Substitutions in a nanobody directed at a BLUF domain-containing protein

A loop proline, flanked by an aspartate and a leucine, marked the site on this target, a BLUF domain-containing protein from Robiginitomaculaceae. All structures and binding effects described here came from computation rather than measurement.

The target sequence was: MPLSQLIYTSTCTAELTPKLSHEMSYQSIQVCQQLGLTGRVFANDITAFAMTEGPTELVKKYYHAVSVDPLVETILLHVDRPIPKREFSDYRVLLNSKERYDYGPAIGVLTPETLEQALPSHPSSRLRIMVEAFKEDVLGVEAI

The starting nanobody, numbered sequentially along its chain, was: EVQLVESGGGLVQAGGSLRLSCVASGITEPDYGMAWYRQPPGNERDWVATIVSFFPNYADSVKGRFTVSRDNAKNTLYLQMNSLEPEDTATYYCWDKENDIWGQGTLVTVSS

Modelled complex:
């Protein structure tokens, strides 16, 4: 079964509150687990950085659904590549949000430490390059 | 060319229910992202609900009272509105994000 890795960034509309962001993150975890998609999402209240991998048709269908979501204002696909094997064992979301809502352990808190712990021990060069390019956008104060 | 036509608006007493429909013509994909917005008299257009594939999401003000759904065989988006309040009075619009097309709107008036 051919596998692909998609790496993309997105921004949300003003309607996406921290509470709704937590709810949507929980929904995405459930769907990705059912579809057999693995990866990581690092996000703050406005911007998301996503690394998603799995069977090529399923990961592309999932990406399309994100791209046409009315709550997504912009989306940019940076990487769309075949991979010989997955780099992640599960699908997780880590949030750097002004507010915290209890959706159980499925949604983690994004910090510099938890970000590094969520990456593979030996990430591919492409994955590391993308993480370094975007990690500050989601870890810190959003650029004005 | 895609066109959206809302219907089902009208006058209803507080606590009542109403079902809005949005019929899409011109062939749309079953998994496209659609939304309901509303514009209260004299105010800006506010988001109500979205549906993309099987993932509905709701504004906090309507959560638990409103349900969005769609019938892909009929190319129709629905908004089931229960426990209506006077604050729900507005013109309701459907929106197709992929084509950036709005319907003409349907007026909902909730009297106390």
């Amino acid at each position: 079964m051919p596998l692909s890795q998609l790496i993309y960034t997105s921004t949300c509309t003003a309607e996406l509150t921290p509470k709704l962001s937590h709810e949507m993150s929980y929904q995405s975890i459930q769907v990705c687990q059912q579809l057999g998609l693995t990866g990581r999402v690092f996000a703050n209240d406005i911007t998301a950085f996503a690394m998603t991998e799995g069977p090529t048709e399923l990961v592309k269908k999932y990406y399309h659904a994100v791209s046409v979501d009315p709550l997504v204002e912009t989306i940019l696909l940076h990487v769309d590549r075949p991979i010989p094997k997955r780099e992640f064992s599960d699908y997780r979301v880590l949030l750097n949000s002004k507010e915290r809502y209890d959706y159980g352990p499925a949604i983690g808190v994004l910090t510099p430490e938890t970000l590094e712990q969520a990456l593979p021990s030996h990430p591919s060069s492409r994955l590391r390059i993308m993480v370094e390019a975007f990690k500050e956008d989601v870890l810190g104060v959003e650029a004005i | 060319e895609v066109q959206l036509v809302e219907s089902g608006g009208g006058l209803v007493q507080a606590g009542g229910s109403l079902r809005l429909s949005c019929v899409a013509s011109g062939i749309t994909e079953p998994d496209y992202g659609m939304a309901w917005y509303r514009q209260p008299p004299g105010n800006e257009r506010d988001w109500v609900a979205t549906i993309v594939s099987f993932f509905p999401n709701y504004a906090d003000s309507v959560k638990g009272r409103f349900t969005v759904s769609r019938d892909n065989a009929k190319n129709t988006l629905y908004l089931q509105m229960n426990s209506l309040e006077p604050e729900d009075t507005a013109t309701y619009y459907c929106w197709d994000k992929e084509n950036d097309i709005w319907g003409q709107g349907t007026l909902v008036t909730v009297s106390s």

The binder's Ala35, Thr50, Trp95 and Lys97 gathered around that proline, target Pro70, while CDR2 reached toward the neighboring helices. Each trial was compared with the parent sequence, the best design up to that point.

The first trial, T50I, replaced a CDR2 threonine that packed against target Pro70 and Leu71. With this substitution, predicted affinity fell. No reliable binding arrangement emerged, so the cause was uncertain, though isoleucine may have been too large.

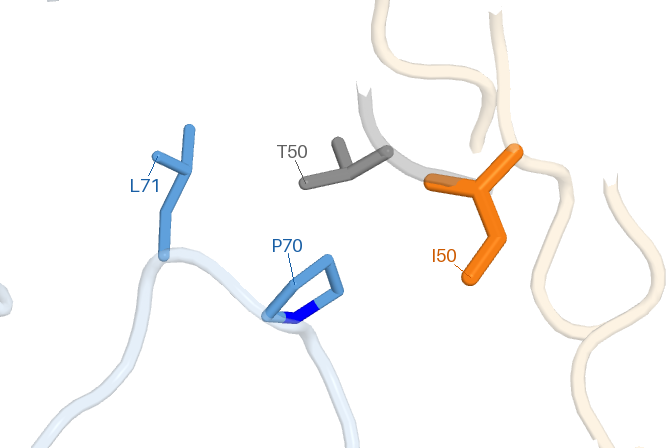
T50I beside target Pro70 and Leu71, with the old side chain in gray, the new one in orange and target residues in blue. The close-ups each come from a single predicted structure, whose polar contacts are dashed; the text follows the consensus of the predictions, so the two can differ.

The binder was next altered by V52T, at a CDR2 valine touching target Ala65, Val68 and Asp69. Its modelled grip tightened greatly, and the variant became the parent sequence. Threonine packed only on Asp69, so added contact did not explain the gain. A hydroxyl may have suited that acidic neighbor better than a methyl group did.

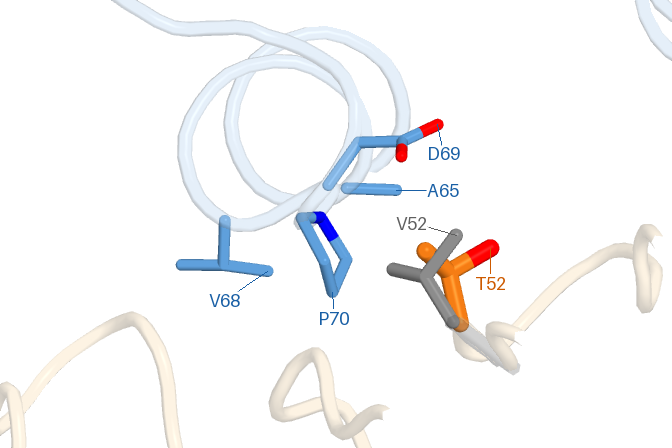
V52T with target Ala65, Val68, Asp69 and Pro70.

P56K replaced a CDR2 proline that grazed target Gln27. The computed complex appeared far more stable, and the substitution was kept. Lys56 hydrogen-bonded to Gln27 through its backbone, and binder Phe55 gained packing on target Ser28, Tyr62 and Ala65, although binder Asn57 left target Met24. Removing proline restores a backbone NH and relaxes a loop, which probably mattered more than the added charge.

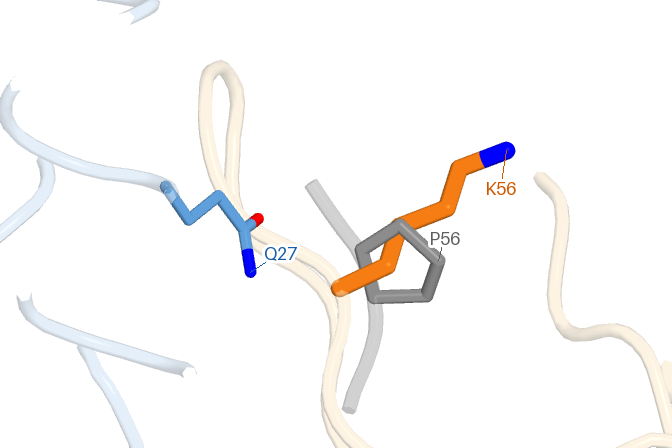
P56K beside target Gln27.

T50Y returned to the threonine lying against target Pro70 and Leu71. Predicted binding was impaired. Tyrosine kept both contacts and hydrogen-bonded to target Asp69, but binder Thr52, Phe55 and Asn57 lost target Asp69, Val66 and Leu71, respectively. Like the isoleucine result, this suggested that extra bulk here unsettled CDR2.

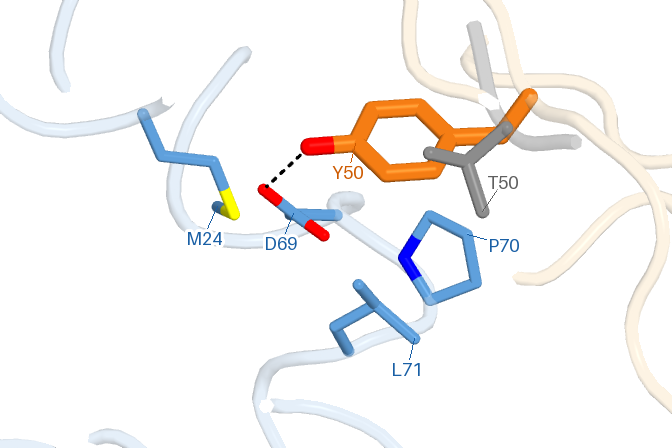
T50Y with target Met24, Asp69, Pro70 and Leu71.

P30N changed a CDR1 proline that had no steady contact with the target. It was likely neutral for predicted binding and was not retained. Asparagine found no lasting partner either, consistent with a position outside the interface.

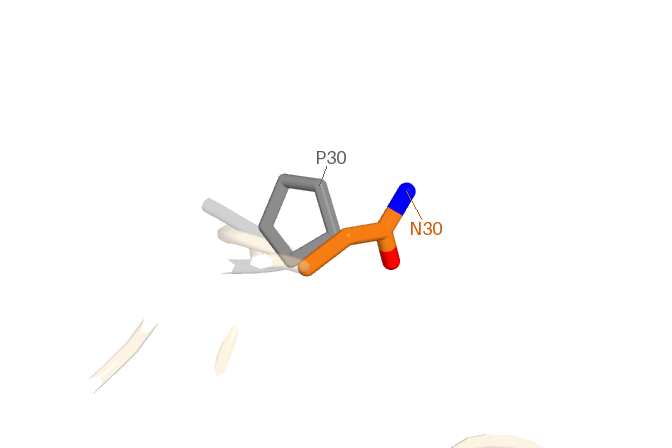
P30N, with no target residue close enough to be drawn.

G33L added a side chain to a CDR1 glycine that lay just within reach of target Val68 and Pro70. Computed affinity dropped sharply. The complex could not be modelled with confidence, perhaps because leucine needed space that glycine had left open.

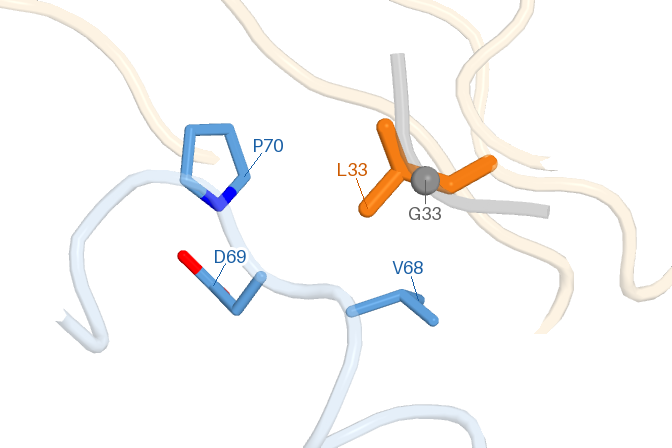
G33L near target Val68, Asp69 and Pro70.

F55Y altered the CDR2 phenylalanine nestled among target Gln27, Ser28, Val31, Tyr62, Ala65 and Val66. The modelled grip loosened. Tyrosine kept Gln27 and hydrogen-bonded to target Asp69 but gave up the rest of the pocket, while binder Thr50 and Asn57 lost target Leu71. The hydroxyl seemed to draw the ring out of a largely nonpolar recess.

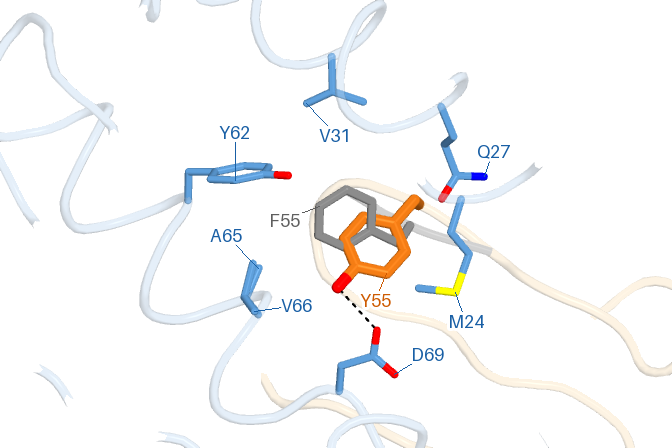
F55Y with target Gln27, Val31, Tyr62, Ala65, Val66 and Asp69.

E98L replaced a CDR3 glutamate that only brushed target His64 and Val68. The predicted complex appeared about as stable as before, and the parent sequence stood. Leucine made no steady contact, suggesting that this peripheral position contributed little.

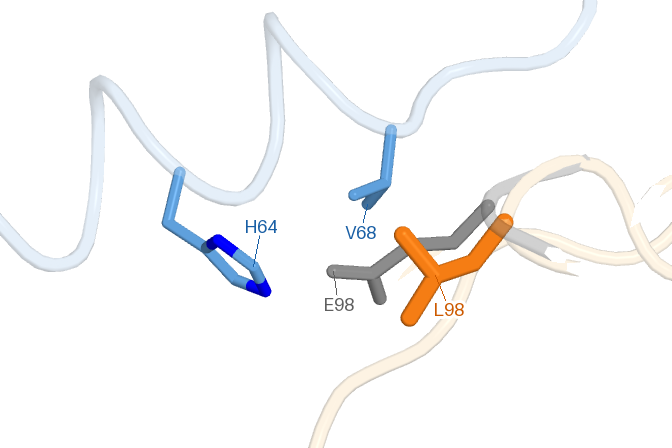
E98L near target His64 and Val68.

G33W placed tryptophan at the glycine bordering target Val68 and Pro70. Computed binding was severely impaired. The ring packed on both residues, and binder Asp31 formed a salt bridge with target Lys61, but binder Thr50, Thr52 and Phe55 lost target Leu71, Asp69 and Ala65, respectively. The new packing apparently came at the expense of CDR2's fit.

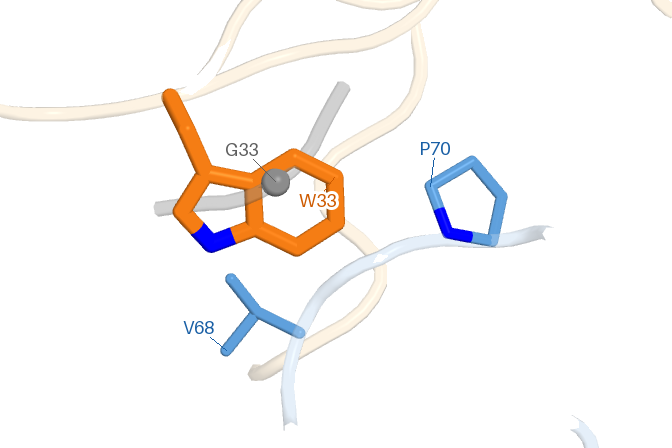
G33W against target Val68 and Pro70.

G33F put a smaller aromatic ring at the same glycine, near target Val68 and Pro70. The prediction indicated a large setback. Phenylalanine scarcely met either residue, and binder Thr50 and Asn57 lost target Leu71. Here too, bulk seemed to disturb neighboring contacts.

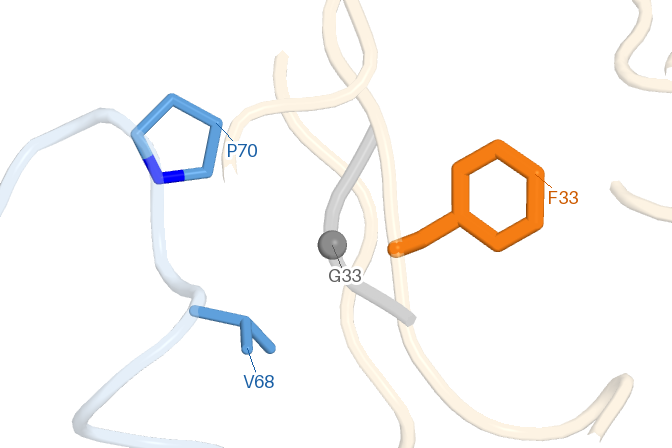
G33F near target Val68 and Pro70.

N57Y replaced a CDR2 asparagine that packed on target Leu20 and Leu71 and hydrogen-bonded to Gln27. Predicted affinity fell. Tyrosine touched all of these and target Met24, but the hydrogen bond disappeared, binder Phe55 lost target Ala65 and Val66, and binder Thr50 lost Leu71. The compact amide probably allowed a closer fit of the loop.

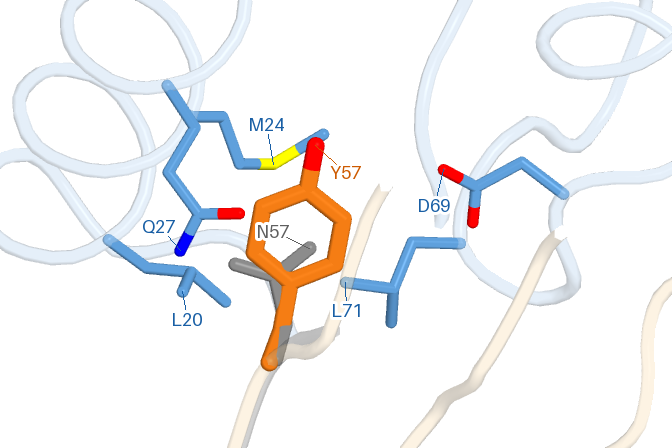
N57Y with target Leu20, Met24, Gln27 and Leu71.

The binder was then altered by P30N+Y32R+F54L. In CDR1, Pro30 had no steady partner and Tyr32 grazed target Val68; in CDR2, Phe54 packed on target Val31, Leu35, Lys61, Tyr62 and Ala65. The modelled grip tightened, and all three substitutions entered the parent sequence. Asn30 and Arg32 engaged no more than their predecessors, Leu54 kept every partner except Leu35, and binder Lys63 was no longer close to the like-charged target Lys19. P30N alone had been neutral, but the gain could not be assigned to any one substitution.

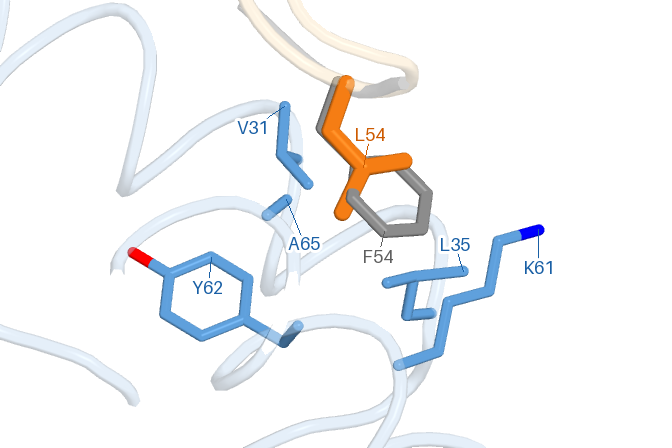
F54L with target Val31, Leu35, Lys61, Tyr62 and Ala65.

G33L+F55W+Y58F changed the glycine beside target Val68 and Pro70, the phenylalanine in the pocket around target Val31 and Tyr62, and a CDR2 tyrosine that brushed target Leu20. The computed complex appeared far less stable, and it had no dependable geometry. G33L had behaved this way alone, so the effects of the other two remained unknown.

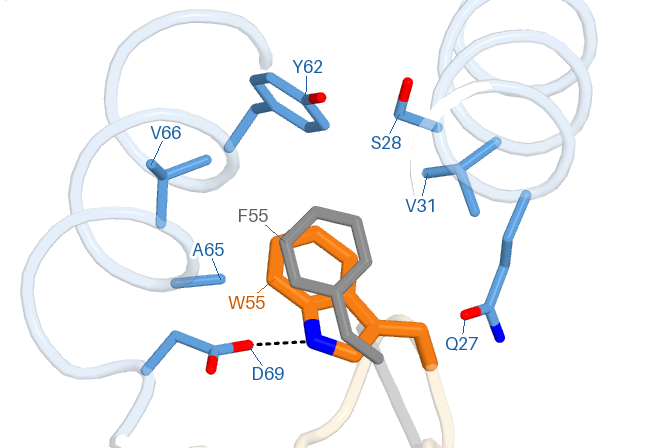
F55W with target Gln27, Ser28, Val31, Tyr62, Ala65 and Val66.

R32Y+T52S+L54V restored tyrosine where arginine grazed target Val68, and shortened both Thr52, on target Val68 and Asp69, and Leu54, on target Val31, Lys61, Tyr62 and Ala65. Predicted binding was impaired. Tyr32 hardly engaged, Ser52 hydrogen-bonded to Asp69 but lost Val68, and Val54 exchanged Lys61 for target Ser28. Binder Phe55 shifted from Val31, Tyr62 and Ala65 toward target Met24 and Asp69. That shift plausibly caused the decline, though no single substitution could be blamed.

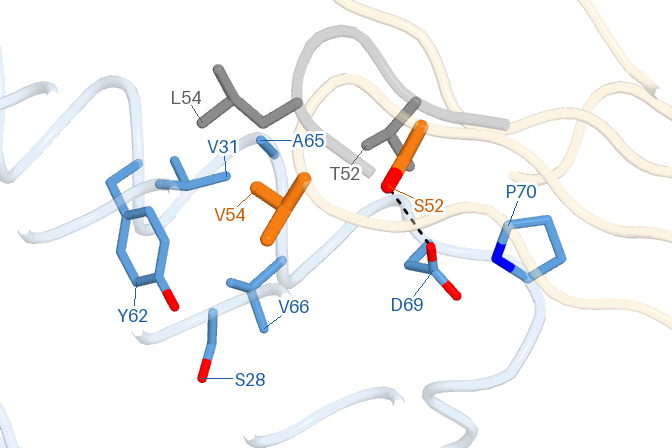
L54V and T52S with target Ser28, Val31, Tyr62, Ala65 and Asp69.

F55N put a small amide in place of the ring that contacted target Gln27, Ser28, Val31, Tyr62, Ala65 and Val66. By the prediction, it was a major setback. Asparagine merely grazed Gln27, and binder Thr52, Leu54 and Asn57 lost target Val68, Lys61 and Leu71, respectively. As with tyrosine, leaving the pocket unfilled appeared to loosen the surrounding loop.

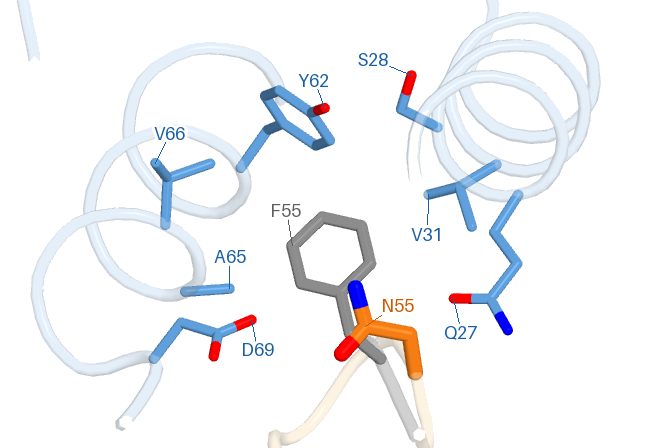
F55N with target Gln27, Ser28, Val31, Tyr62, Ala65 and Val66.

G33K+T52R+L54V changed the glycine near target Val68 and Pro70, the threonine on target Val68 and Asp69, and the leucine on the helical patch around target Val31 and Ala65. Computed affinity fell steeply, and no trustworthy arrangement was found. Crowding by lysine would fit the other results at position 33, but arginine or valine could also have contributed.

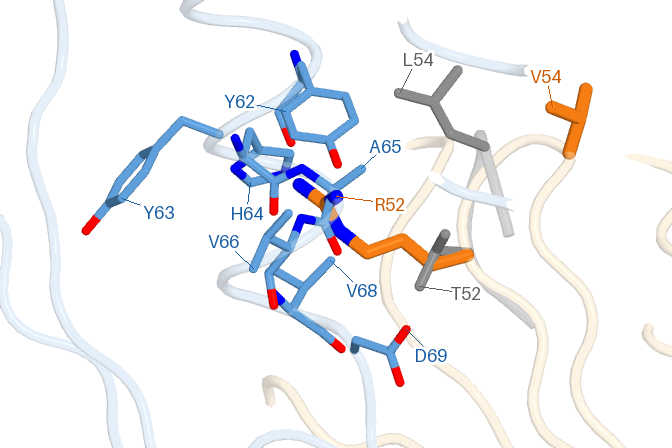
L54V and T52R, laid onto the pose of the parent sequence, near target Tyr62, Ala65, Val66, Val68 and Asp69.

The best design overall carried P30N+Y32R+V52T+F54L+P56K. It was predicted to bind far better than the starting nanobody, with a confidently modelled interface.

Its sequence was: EVQLVESGGGLVQAGGSLRLSCVASGITENDRGMAWYRQPPGNERDWVATITSLFKNYADSVKGRFTVSRDNAKNTLYLQMNSLEPEDTATYYCWDKENDIWGQGTLVTVSS

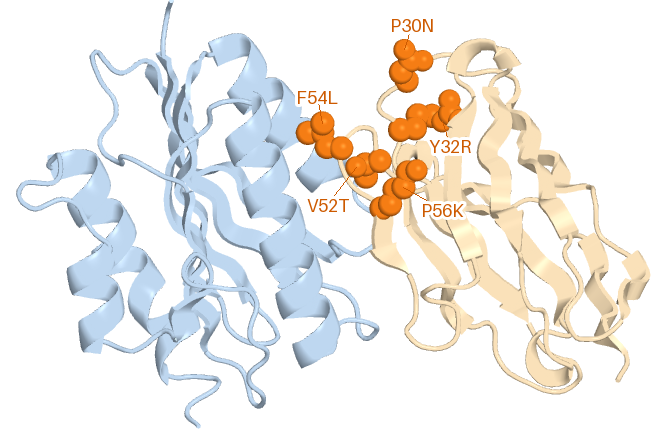
The final complex, with the target in pale blue, the binder in pale orange and the side chains that differ from the start as orange spheres.

The predictions favored a binder anchored by CDR2. The target's helical surface around Val31, Tyr62 and Ala65 suited phenylalanine at binder position 55, with a hydrophobic residue such as leucine at 54. Target Gln27 was best served by an unconstrained backbone at binder position 56 and asparagine at 57. The target loop from Val68 to Leu71 suited compact threonines at binder positions 50 and 52 and glycine at 33. Other binder contacts were retained but never tested: Ala35 and Trp95 on target Pro70, Trp47 on target Glu15, Leu20 and Leu71, Lys63 paired with target Glu23, and Lys97 hydrogen-bonded to the backbone of target Ser67, Asp69 and Val72. The predictions disfavored bulk at binder positions 33, 50 and 57, polar groups at 55 and proline at 56, and new contacts generally did not compensate for disturbing the seat of Phe55.